Designing an antibody Fv against the SCP-like protein of Teladorsagia circumcincta

One histidine on a target helix takes contacts from four heavy-chain residues of the starting antibody: two tyrosines, a tryptophan and an arginine. The target is an SCP-like protein from Teladorsagia circumcincta, a stomach worm of sheep and goats. The structures and the binding outcomes are all computed, not measured: each outcome rests on how well a predicted interface scores.

Target: MTDEIRNRALEAHNYRRSRLANGFVKNKNKKNLPKASDMLGMIYSCEMENTAMASAKRCSIRQDPTLPPDVQENHYLVPKDSTSQTSEQALITAIKHWWSQIRETGGIGHGVTFTSYNLGKPIEWFTRMAWATTQYVGCAATPCGSNLWGVVCHYKPGGNILGEHLYKKGDPCTACPPSYQCTERKLCSPA

Starting design: VH: QVQLLESGGKLVKPGGSLRLSCAASGFTFSTNYMIWIRQAPGKGLEWISYIWSDENFPIYADSLMGRFTISRDNAKNSLYLQMNSLRTEDTAVYYCARRVYQFDLDGSFSRVIDHWGQGTLVTVSS VL: DIVMTQSPLSLPVTPGEPASISCRSSQSLVDDDGDTLLEWYLQKPGQSPQLLIYLASKRASGVPDRFSGSGSGTDFTLKISRVEAEDAGVYYCMQSLDGQKTFGGGTKVEIK

Here is the predicted structure of the unmutated complex.
């Protein structure tokens, strides 16, 4: 992982979170999800990167069963082929894949609620990335033999809490936490 | 070299059931999305279903009305299609195929169908 | 479901001449990232389909540069600048934007 790759991963998350907060993200039924009033801009975390790297080195198709408390994981084994030749390309491929589940598999609608219907389904990858109160992200991409990349991102504080909303509905930044300010991208950021 | 080999196609009476298999080799099966596509005689291509590589979550064409079940066995490098309540309109060549990411240098990407099996013929006739 | 309409249904072509195939979708195929999720496949006689074009305009590996794809939103074109005998077969467009994947009806290219 280099600082350029870390910045690419962070920007890929915050760009998508900004689009969601501004009401530009469509679900599987081609309906725009509601605007988010409390969407935090994520901050890159070397602590989350270290735990993500440890998980990525397992080269597993399964989520890490030993996740620290309050940490959520997105994982993907990316085939190493003509289109994913570098760790950066593999990382961006995984991020796009996880986010695309809102359109591919669906399961989140106007209520923006994480329910038991969503458990154990690919939509969980989207909802971890979209969880408004998740502040920290760290990612890793590592070779898994000659043909695969192990890609993992860790999120803290973790989302996907049963029965909770992904975010508060409303005009962007109108419900930011105390001492947070609105960025030009309409994300809540610490002052 | 990637190889996909379908089997199990045969003549079946309407209302019957049939299980198709696809044996995969030459790639890491457990990390690839797999797809079934069919082609009725003299007709075009029709998507049936696909299944995620690292999760067993099938997606089906709405027109099948729950009659077909896709599954995979990663230990055996095999993809399956269980077909129930077969109708004459299910007569087709059934293709097993692989979906992979195609990533362009400008940062854009899509999932494409880069390898198809040779197909297996299912005939539903009384 | 997104309906994919191809024209013409049949296209007889003299070798060395250009060919043009149209595909129209009932909805825009542009995703949230601005990518156009349209693909072209060729099924040669007696063979399984093969990928030609992805993202509306990008050639798959090993596809000759006489093949080009273009289009925006709902209207797409596959062009063959100089048709060769090996280009005979049925060409299908496919959208992969929706969870319900759909193909066009096909265009049969025949060599005179």
């Amino acid at each position: 992982m280099t600082d350029e790759i870390r910045n690419r991963a962070l920007e890929a998350h915050n760009y998508r979170r900004s689009r969601l907060a501004n009401g530009f993200v469509k679900n599987k039924n081609k309906k725009n999800l509601p605007k988010a009033s409390d969407m935090l801009g994520m901050i890159y975390s070397c602590e989350m990167e270290n735990t993500a790297m440890a998980s990525a080195k397992r080269c597993s198709i399964r989520q890490d069963p030993t996740l620290p408390p309050d940490v959520q994981e997105n994982h993907y084994l990316v085939p190493k082929d003509s289109t994913s030749q570098t760790s950066e390309q593999a990382l961006i491929t995984a991020i796009k894949h996880w986010w695309s589940q809102i359109r591919e598999t669906g399961g989140i609608g106007h209520g923006v609620t994480f329910t038991s219907y969503n458990l154990g389904k690919p939509i969980e990858w989207f909802t971890r990335m979209a969880w408004a109160t998740t502040q920290y992200v760290g990612c890793a991409a590592t070779p898994c033999g000659s043909n695969l990349w192990g890609v993992v991102c860790h999120y803290k504080p973790g989302g996907n809490i049963l029965g909770e909303h992904l975010y508060k509905k409303g005009d962007p930044c109108t419900a930011c936490p105390p001492s947070y300010q609105c960025t030009e991208r309409k994300l809540c950021s610490p002052a | 070299q990637v190889q996909l080999l379908e089997s199990g196609g045969k003549l079946v009476k309407p209302g019957g059931s049939l299980r198709l298999s696809c044996a995969a080799s030459g790639f890491t099966f457990s990390t690839n999305y797999m797809i079934w596509i069919r082609q009725a005689p003299g007709k075009g291509l029709e998507w049936i279903s696909y299944i995620w590589s690292d999760e067993n979550f099938p997606i089906y064409a709405d027109s099948l009305m729950g009659r077909f079940t896709i599954s995979r066995d990663n230990a055996k490098n095999s993809l399956y299609l269980q077909m129930n309540s077969l109708r004459t309109e299910d007569t087709a060549v059934y293709y097993c195929a692989r979906r992979v990411y195609q990533f362009d240098l400008d940062g854009s990407f899509s999932r494409v169908i880069d390898h198809w099996g040779q197909g297996t013929l299912v005939t539903v006739s009384s | 479901d997104i309906v994919m309409t191809q024209s013409p249904l049949s296209l007889p072509v003299t070798p060395g001449e250009p060919a043009s195939i149209s595909c129209r979708s009932s909805q825009s195929l542009v995703d949230d990232d601005g990518d156009t999720l349209l693909e072209w496949y060729l099924q040669k006689p007696g063979q399984s389909p093969q990928l030609l074009i992805y993202l509306a305009s990008k050639r798959a590996s090993g596809v000759p540069d006489r093949f080009s794809g273009s289009g925006s939103g709902t209207d797409f074109t596959l062009k063959i600048s100089r048709v060769e005998a090996e280009d005979a077969g049925v060409y299908y467009c496919m959208q992969s934007l929706d969870g319900q994947k759909t193909f066009g009806g096909g265009t049969k290219v025949e060599i005179k």

HC and LC mark the antibody's heavy and light chains, each numbered sequentially from its first residue. The histidine is H97, met by HC Y33, W52, Y101 and R111. To one side, HC CDR-H1 and CDR-H2 cover a less polar surface that includes L77, L148 and P122. To the other, LC aspartates face a basic patch: D32 pairs with R19, D33 with R16 and D98 with K30. Between them, the target's E104 meets HC Y50 and R111 and LC K101.

1. The first variant carries two HC edits, T to H at position 28 in CDR-H1 and F to R at position 57 in CDR-H2. T28 only grazes N147 and L148, while F57 lies against G120, K121 and P122. The variant is disfavored by the calculation, and the starting design remains the best design so far. The model gives no reliable placement for either new side chain. One likely reason is that R57 brings positive charge toward K121, though the two edits are not separated.

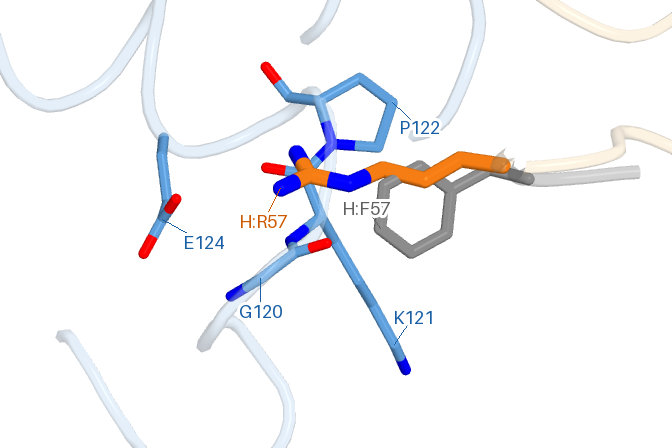
F to R at HC position 57, with the old side chain in gray, the new one in orange and target residues G120, K121, P122 and E124 in blue. These views use one predicted model apiece and draw its polar contacts as dashes; the text goes by what most predictions agree on, which may be fewer bonds.

2. The next edit is D to P at LC position 31, in CDR-L1. D31 has no lasting contact with the target in the starting model. The edit is predicted to impair binding and is not kept. P31 has no dependable modelled position, so contacts cannot explain the result; losing a negative charge close to a basic patch may contribute.

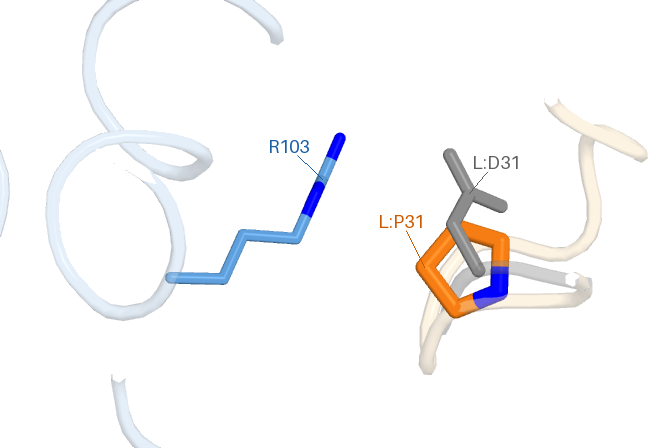
D to P at LC position 31, shown with target residue R103.

3. Here T becomes F at HC position 31, in CDR-H1, where T31 rests against L77 and L148. Computed binding goes down, and the best design so far is unchanged. The new ring is not placed with confidence. Phenylalanine is much larger than threonine, so it may simply be too big for this spot.

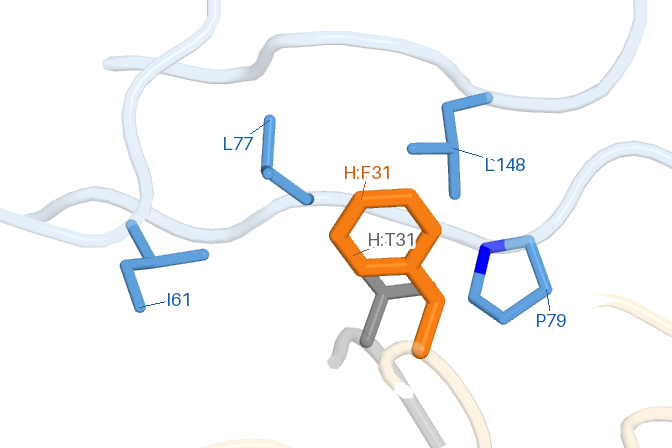
T to F at HC position 31, near target residues I61, L77, P79 and L148.

4. Three edits come together: W to R at HC position 52, D to F at HC position 54 and D to W at LC position 32. W52 sits against H97, D54 against I61, and LC D32 holds R19 through a salt bridge and a backbone hydrogen bond. The calculation disfavors the variant, which is set aside. None of the three new residues has a trustworthy pose. Swapping the acid opposite R19 for a neutral ring is a plausible cost, but the edits cannot be told apart.

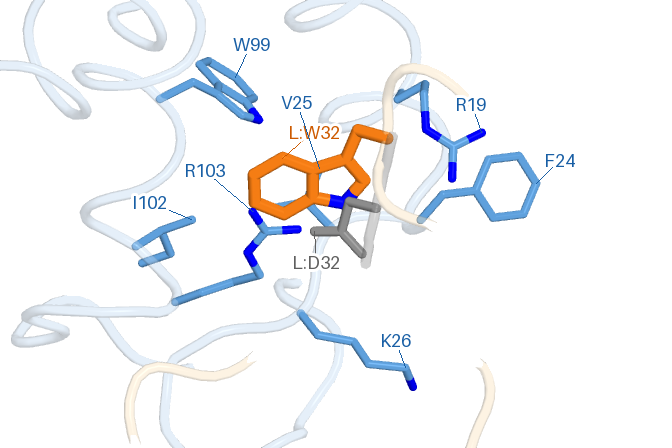
D to W at LC position 32, with target residues R19, F24, V25, K26, W99, I102 and R103.

5. Position 31 of HC changes again, this time T to V, from the same T31 resting on L77 and L148. This edit is predicted to improve binding, and the variant becomes the best design so far. V31 keeps both leucine contacts, and HC F103 now also reaches T93. Valine is close to threonine in size but nonpolar, which probably suits the leucines better.

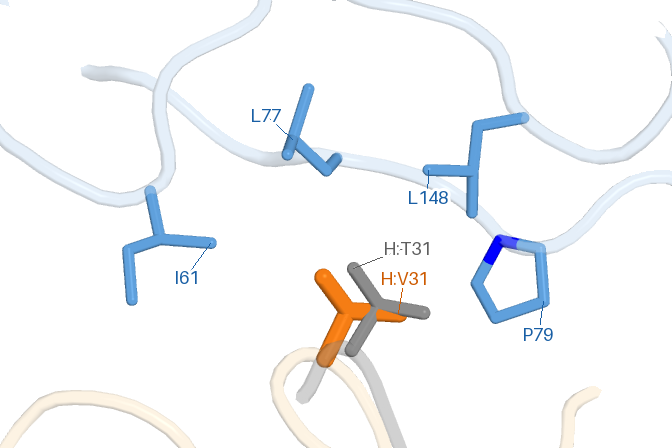
T to V at HC position 31, near target residues I61, L77, P79 and L148.

6. Two CDR-H2 edits follow: D to G at HC position 54 and F to L at HC position 57. D54 touches I61, and F57 covers K121 and P122. Computed binding stays level, so the variant is not carried forward. G54 makes no lasting contact and L57 merely brushes P122, but V31 gains P79 and W52 gains Y76. Those gains may offset the losses.

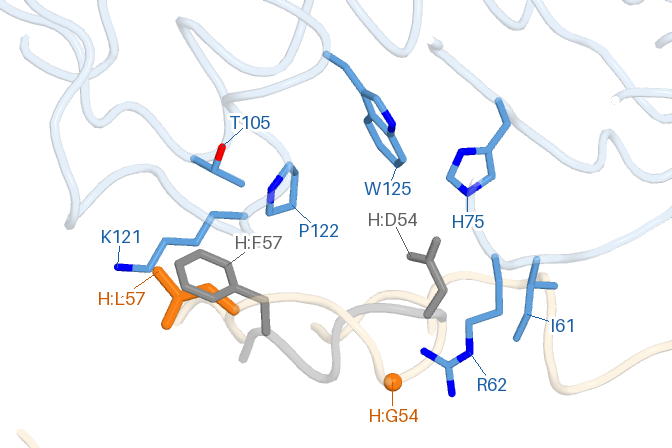
D to G at HC position 54 and F to L at HC position 57, with target residues I61, R62, H75, T105, K121, P122 and W125.

7. A single edit turns E to L at HC position 55, in CDR-H2, where E55 has only a glancing contact with G120. The calculation favors it, and it becomes the best design so far. L55 lies against K121, P122 and W125, and neighboring D54 now touches W125. A nonpolar side chain likely suits the proline and tryptophan better than a charged one.

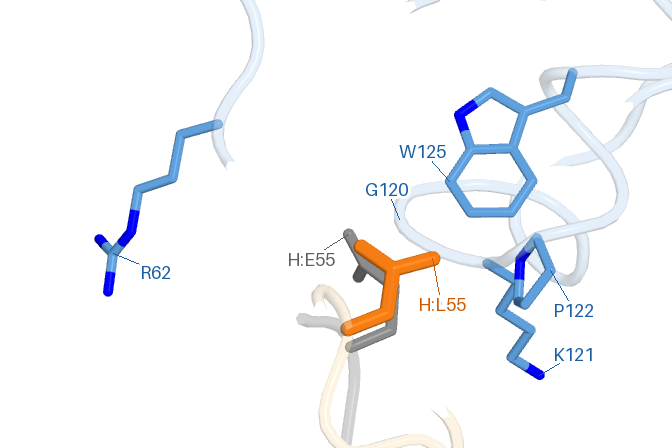
E to L at HC position 55, with target residues R62, G120, K121, P122 and W125.

8. This variant returns L to E at HC position 55 and adds F to I at HC position 109, in CDR-H3, and L to F at LC position 97, in CDR-L3. L55 covers K121, P122 and W125; F109 touches I92, T93 and K96; LC L97 rests on R103. The prediction shows no real change, and the best design so far stands. E55 loses its contacts, and the W52 contact with P122 and the D54 contact with W125 go too. I109 keeps I92 and makes a backbone hydrogen bond to K96, while F97 stays on R103 and adds a backbone hydrogen bond there. These additions may balance the losses.

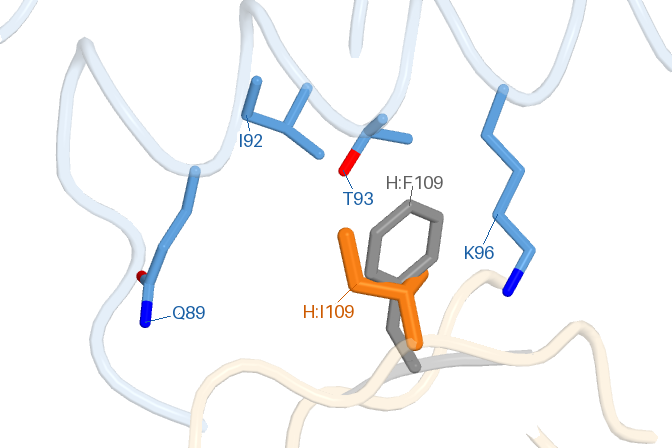
F to I at HC position 109, with target residues Q89, I92, T93 and K96.

9. D becomes L at HC position 54 and F becomes W at HC position 57. D54 touches W125; F57 spans T105, K121 and P122. The variant is strongly disfavored by the calculation and is dropped. Yet L54 reaches I61, H75 and W125, W57 keeps all three of its predecessor's contacts, and R111 gains a hydrogen bond to H97. The contacts do not explain so large a fall.

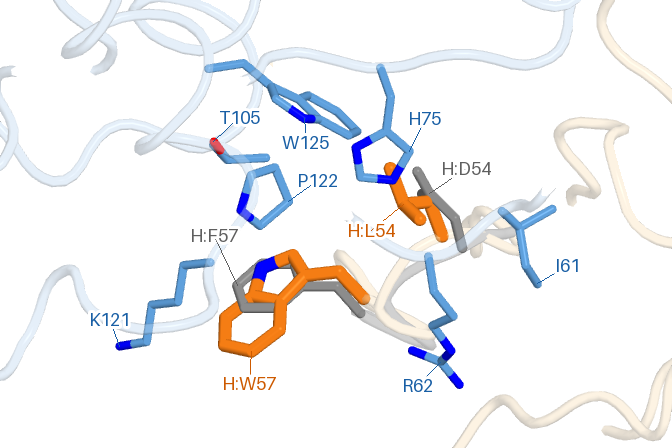
D to L at HC position 54 and F to W at HC position 57, with target residues I61, R62, H75, T105, K121, P122 and W125.

10. The edit is N to F at HC position 32, in CDR-H1, where N32 lightly touches P79. Predicted binding is essentially unchanged, and the edit is not kept. F32 does settle against P79, a natural partner for a nonpolar ring, but that one contact appears to add little by itself.

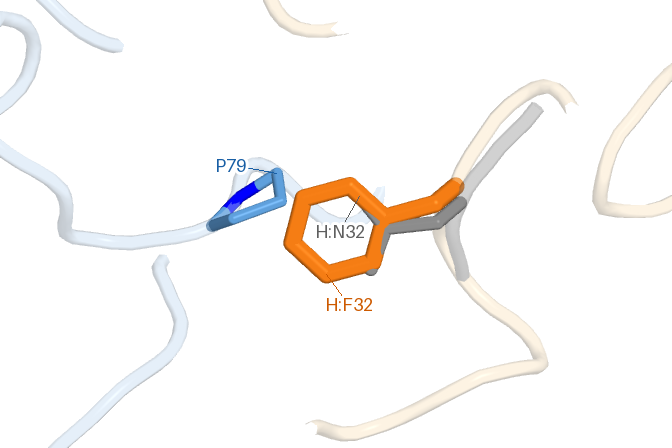
N to F at HC position 32, with target residue P79.

11. Two HC edits are paired: F to Y at position 57 and F to L at position 109. F57 covers T105, K121 and P122; F109 covers I92, T93 and K96. Computed binding goes up, making this the best design so far. Y57 holds the same three residues, while L109 gives up I92 but gains a backbone hydrogen bond to K96. Tyrosine keeps the aromatic ring and adds polarity, which may suit this mixed surface, but the pair cannot be divided.

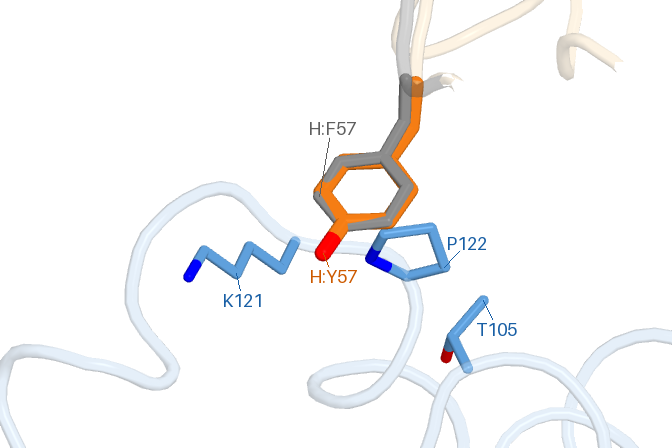
F to Y at HC position 57, with target residues T105, K121 and P122.

12. Y now changes to L at HC position 57, alongside L to V at LC position 97. Y57 covers T105, K121 and P122, and LC L97 rests on R103. The variant is predicted to impair binding and is left behind. L57 retains only K121, and V97 scarcely meets R103. Both replacements are smaller, so lost coverage is the likely reason.

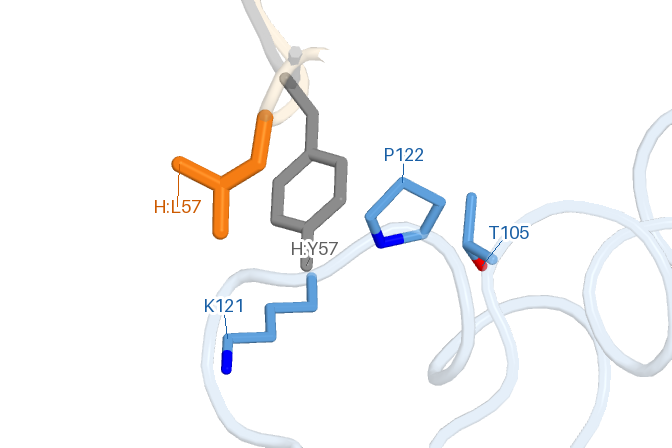
Y to L at HC position 57, with target residues T105, K121 and P122.

13. One LC edit, D to E at position 33 in CDR-L1, alters a residue that forms salt bridges with R16 and K96. Computed binding goes down, and the best design so far is retained. E33 still pairs with R16 but only rests against K96. The charge is the same, so the longer side chain probably fits less well between the two bases.

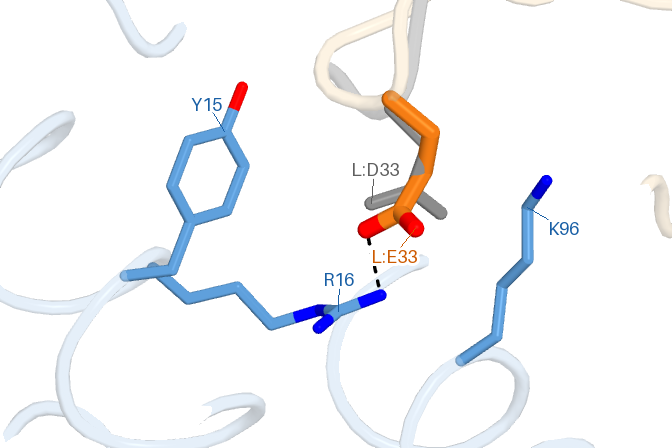
D to E at LC position 33, with target residues Y15, R16 and K96.

14. Three edits arrive together: W to E at HC position 52, Q to K at HC position 102 in CDR-H3, and L to Y at LC position 97. W52 touches H97, Q101, E104 and T105; Q102 touches T83; LC L97 rests on R103. The variant is favored by the calculation and becomes the best design so far. E52 now meets only P122, and K102 just reaches S82. Y97 keeps R103 and adds a backbone hydrogen bond to it. Contacts from T28 to L148, Y101 to T83 and F103 to I92 disappear. With so much lost, the contacts do not explain the gain, and no edit can be credited.

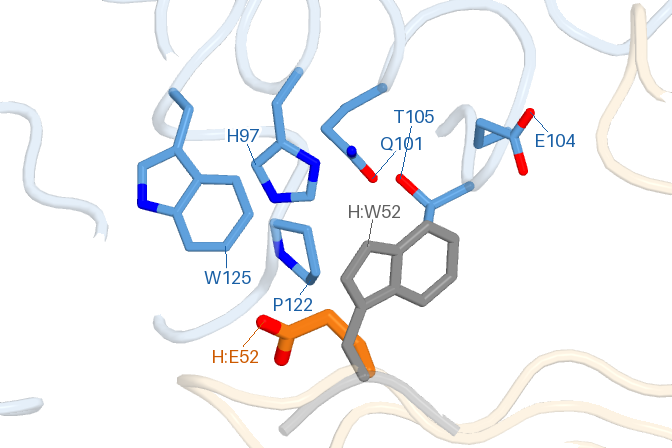
W to E at HC position 52, with target residues H97, Q101, E104, T105, P122 and W125.

15. Three HC positions change: V to T at 31, E to W at 52 and L to E at 55. V31 touches L77, P79 and L148, E52 touches P122, and L55 covers K121, P122 and W125. This combination is predicted to impair binding badly, and it is not adopted. T31 loses P79 and E55 loses everything, while W52 gains Q101 and T105. D54 leaves W125, Y57 leaves T105, and LC G99 loses a backbone hydrogen bond with R103, though F103 gains I92 and LC D32 gains a backbone hydrogen bond to R19. Reduced nonpolar cover is a likely factor.

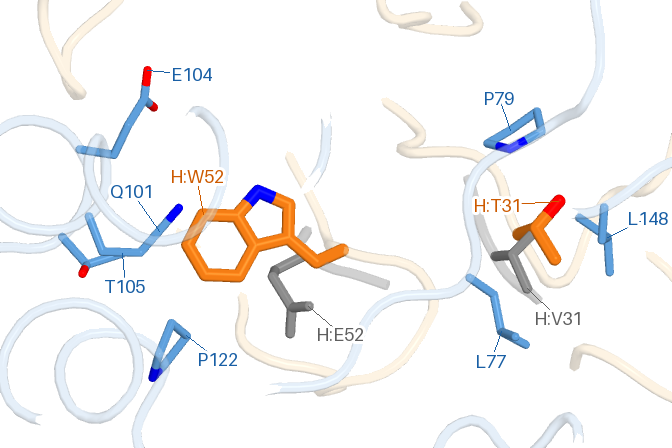
V to T at HC position 31 and E to W at HC position 52, with target residues L77, P79, Q101, E104, T105, P122 and L148.

16. The edits here are N to F at HC position 32, D to E at HC position 54 and R to S at HC position 99, in CDR-H3. N32 grazes P79, D54 touches W125, and R99 forms a salt bridge with E104. The calculation favors the variant, which replaces the best design so far. F32 rests on P79, joined by V100; E54 keeps W125 and adds contact and a hydrogen bond with H75. F103 regains I92, and R111 bonds to Y76. S99 touches nothing lastingly. The longer acid's reach to H75 may help, but the three edits are not separated.

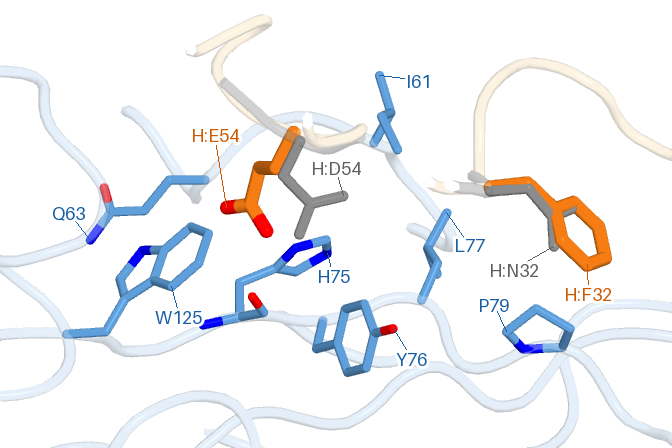
N to F at HC position 32 and D to E at HC position 54, with target residues I61, Q63, H75, Y76, L77, P79 and W125.

This last variant is the best overall, and its predicted binding is far better than that of the starting design.

Final design: VH: QVQLLESGGKLVKPGGSLRLSCAASGFTFSVFYMIWIRQAPGKGLEWISYIESELNYPIYADSLMGRFTISRDNAKNSLYLQMNSLRTEDTAVYYCARSVYKFDLDGSLSRVIDHWGQGTLVTVSS VL: DIVMTQSPLSLPVTPGEPASISCRSSQSLVDDDGDTLLEWYLQKPGQSPQLLIYLASKRASGVPDRFSGSGSGTDFTLKISRVEAEDAGVYYCMQSYDGQKTFGGGTKVEIK

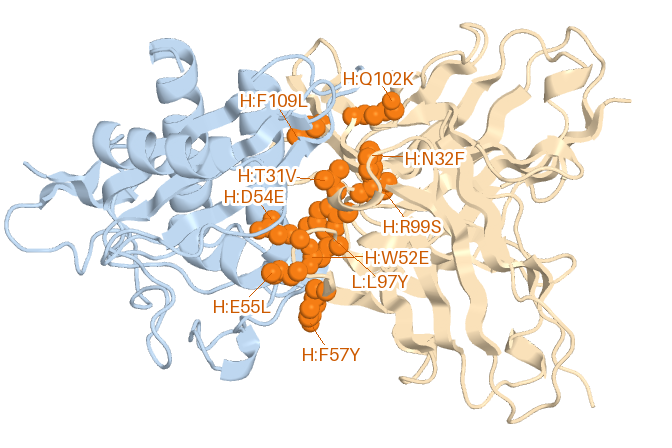
The whole final complex, with the target in pale blue, the binder in pale orange and the side chains that differ from the start as orange spheres.

What this target wants, as far as the predictions go, is a heavy chain that covers its less polar surface and a light chain that answers its basic patch.

At HC position 31, a small nonpolar residue is favored against L77 and L148: V does better than T, while F does worse. At HC position 55, L is favored over E for covering K121, P122 and W125. Restoring E is level in one combination and far worse in another. At HC position 57, the predictions lean toward an aromatic ring of moderate size. Y appears in a favored pair, while R, W and a later change to L appear in disfavored combinations; an earlier F to L is neutral alongside another edit.

Other heavy-chain lessons are less certain. E at positions 52 and 54 and L at 109 all arrive within favored groups, so their separate worth is unknown. F at 32 is neutral alone. Y50, Y101 and R111 are never varied, but they keep contacts with E104, H97 and Y76 in the final model.

On the light chain, the predictions favor keeping D at 31 and 33: P at 31 and even the equally charged E at 33 are disfavored. D32 also looks worth keeping opposite R19, though its only replacement came with other edits. At LC position 97, Y or another large side chain seems better placed than V against R103, again only from combinations.

The predictions favor avoiding added positive charge near K121, changes to the acids that face R16, R19 and K96, and any judgment of an edit by its number of contacts alone.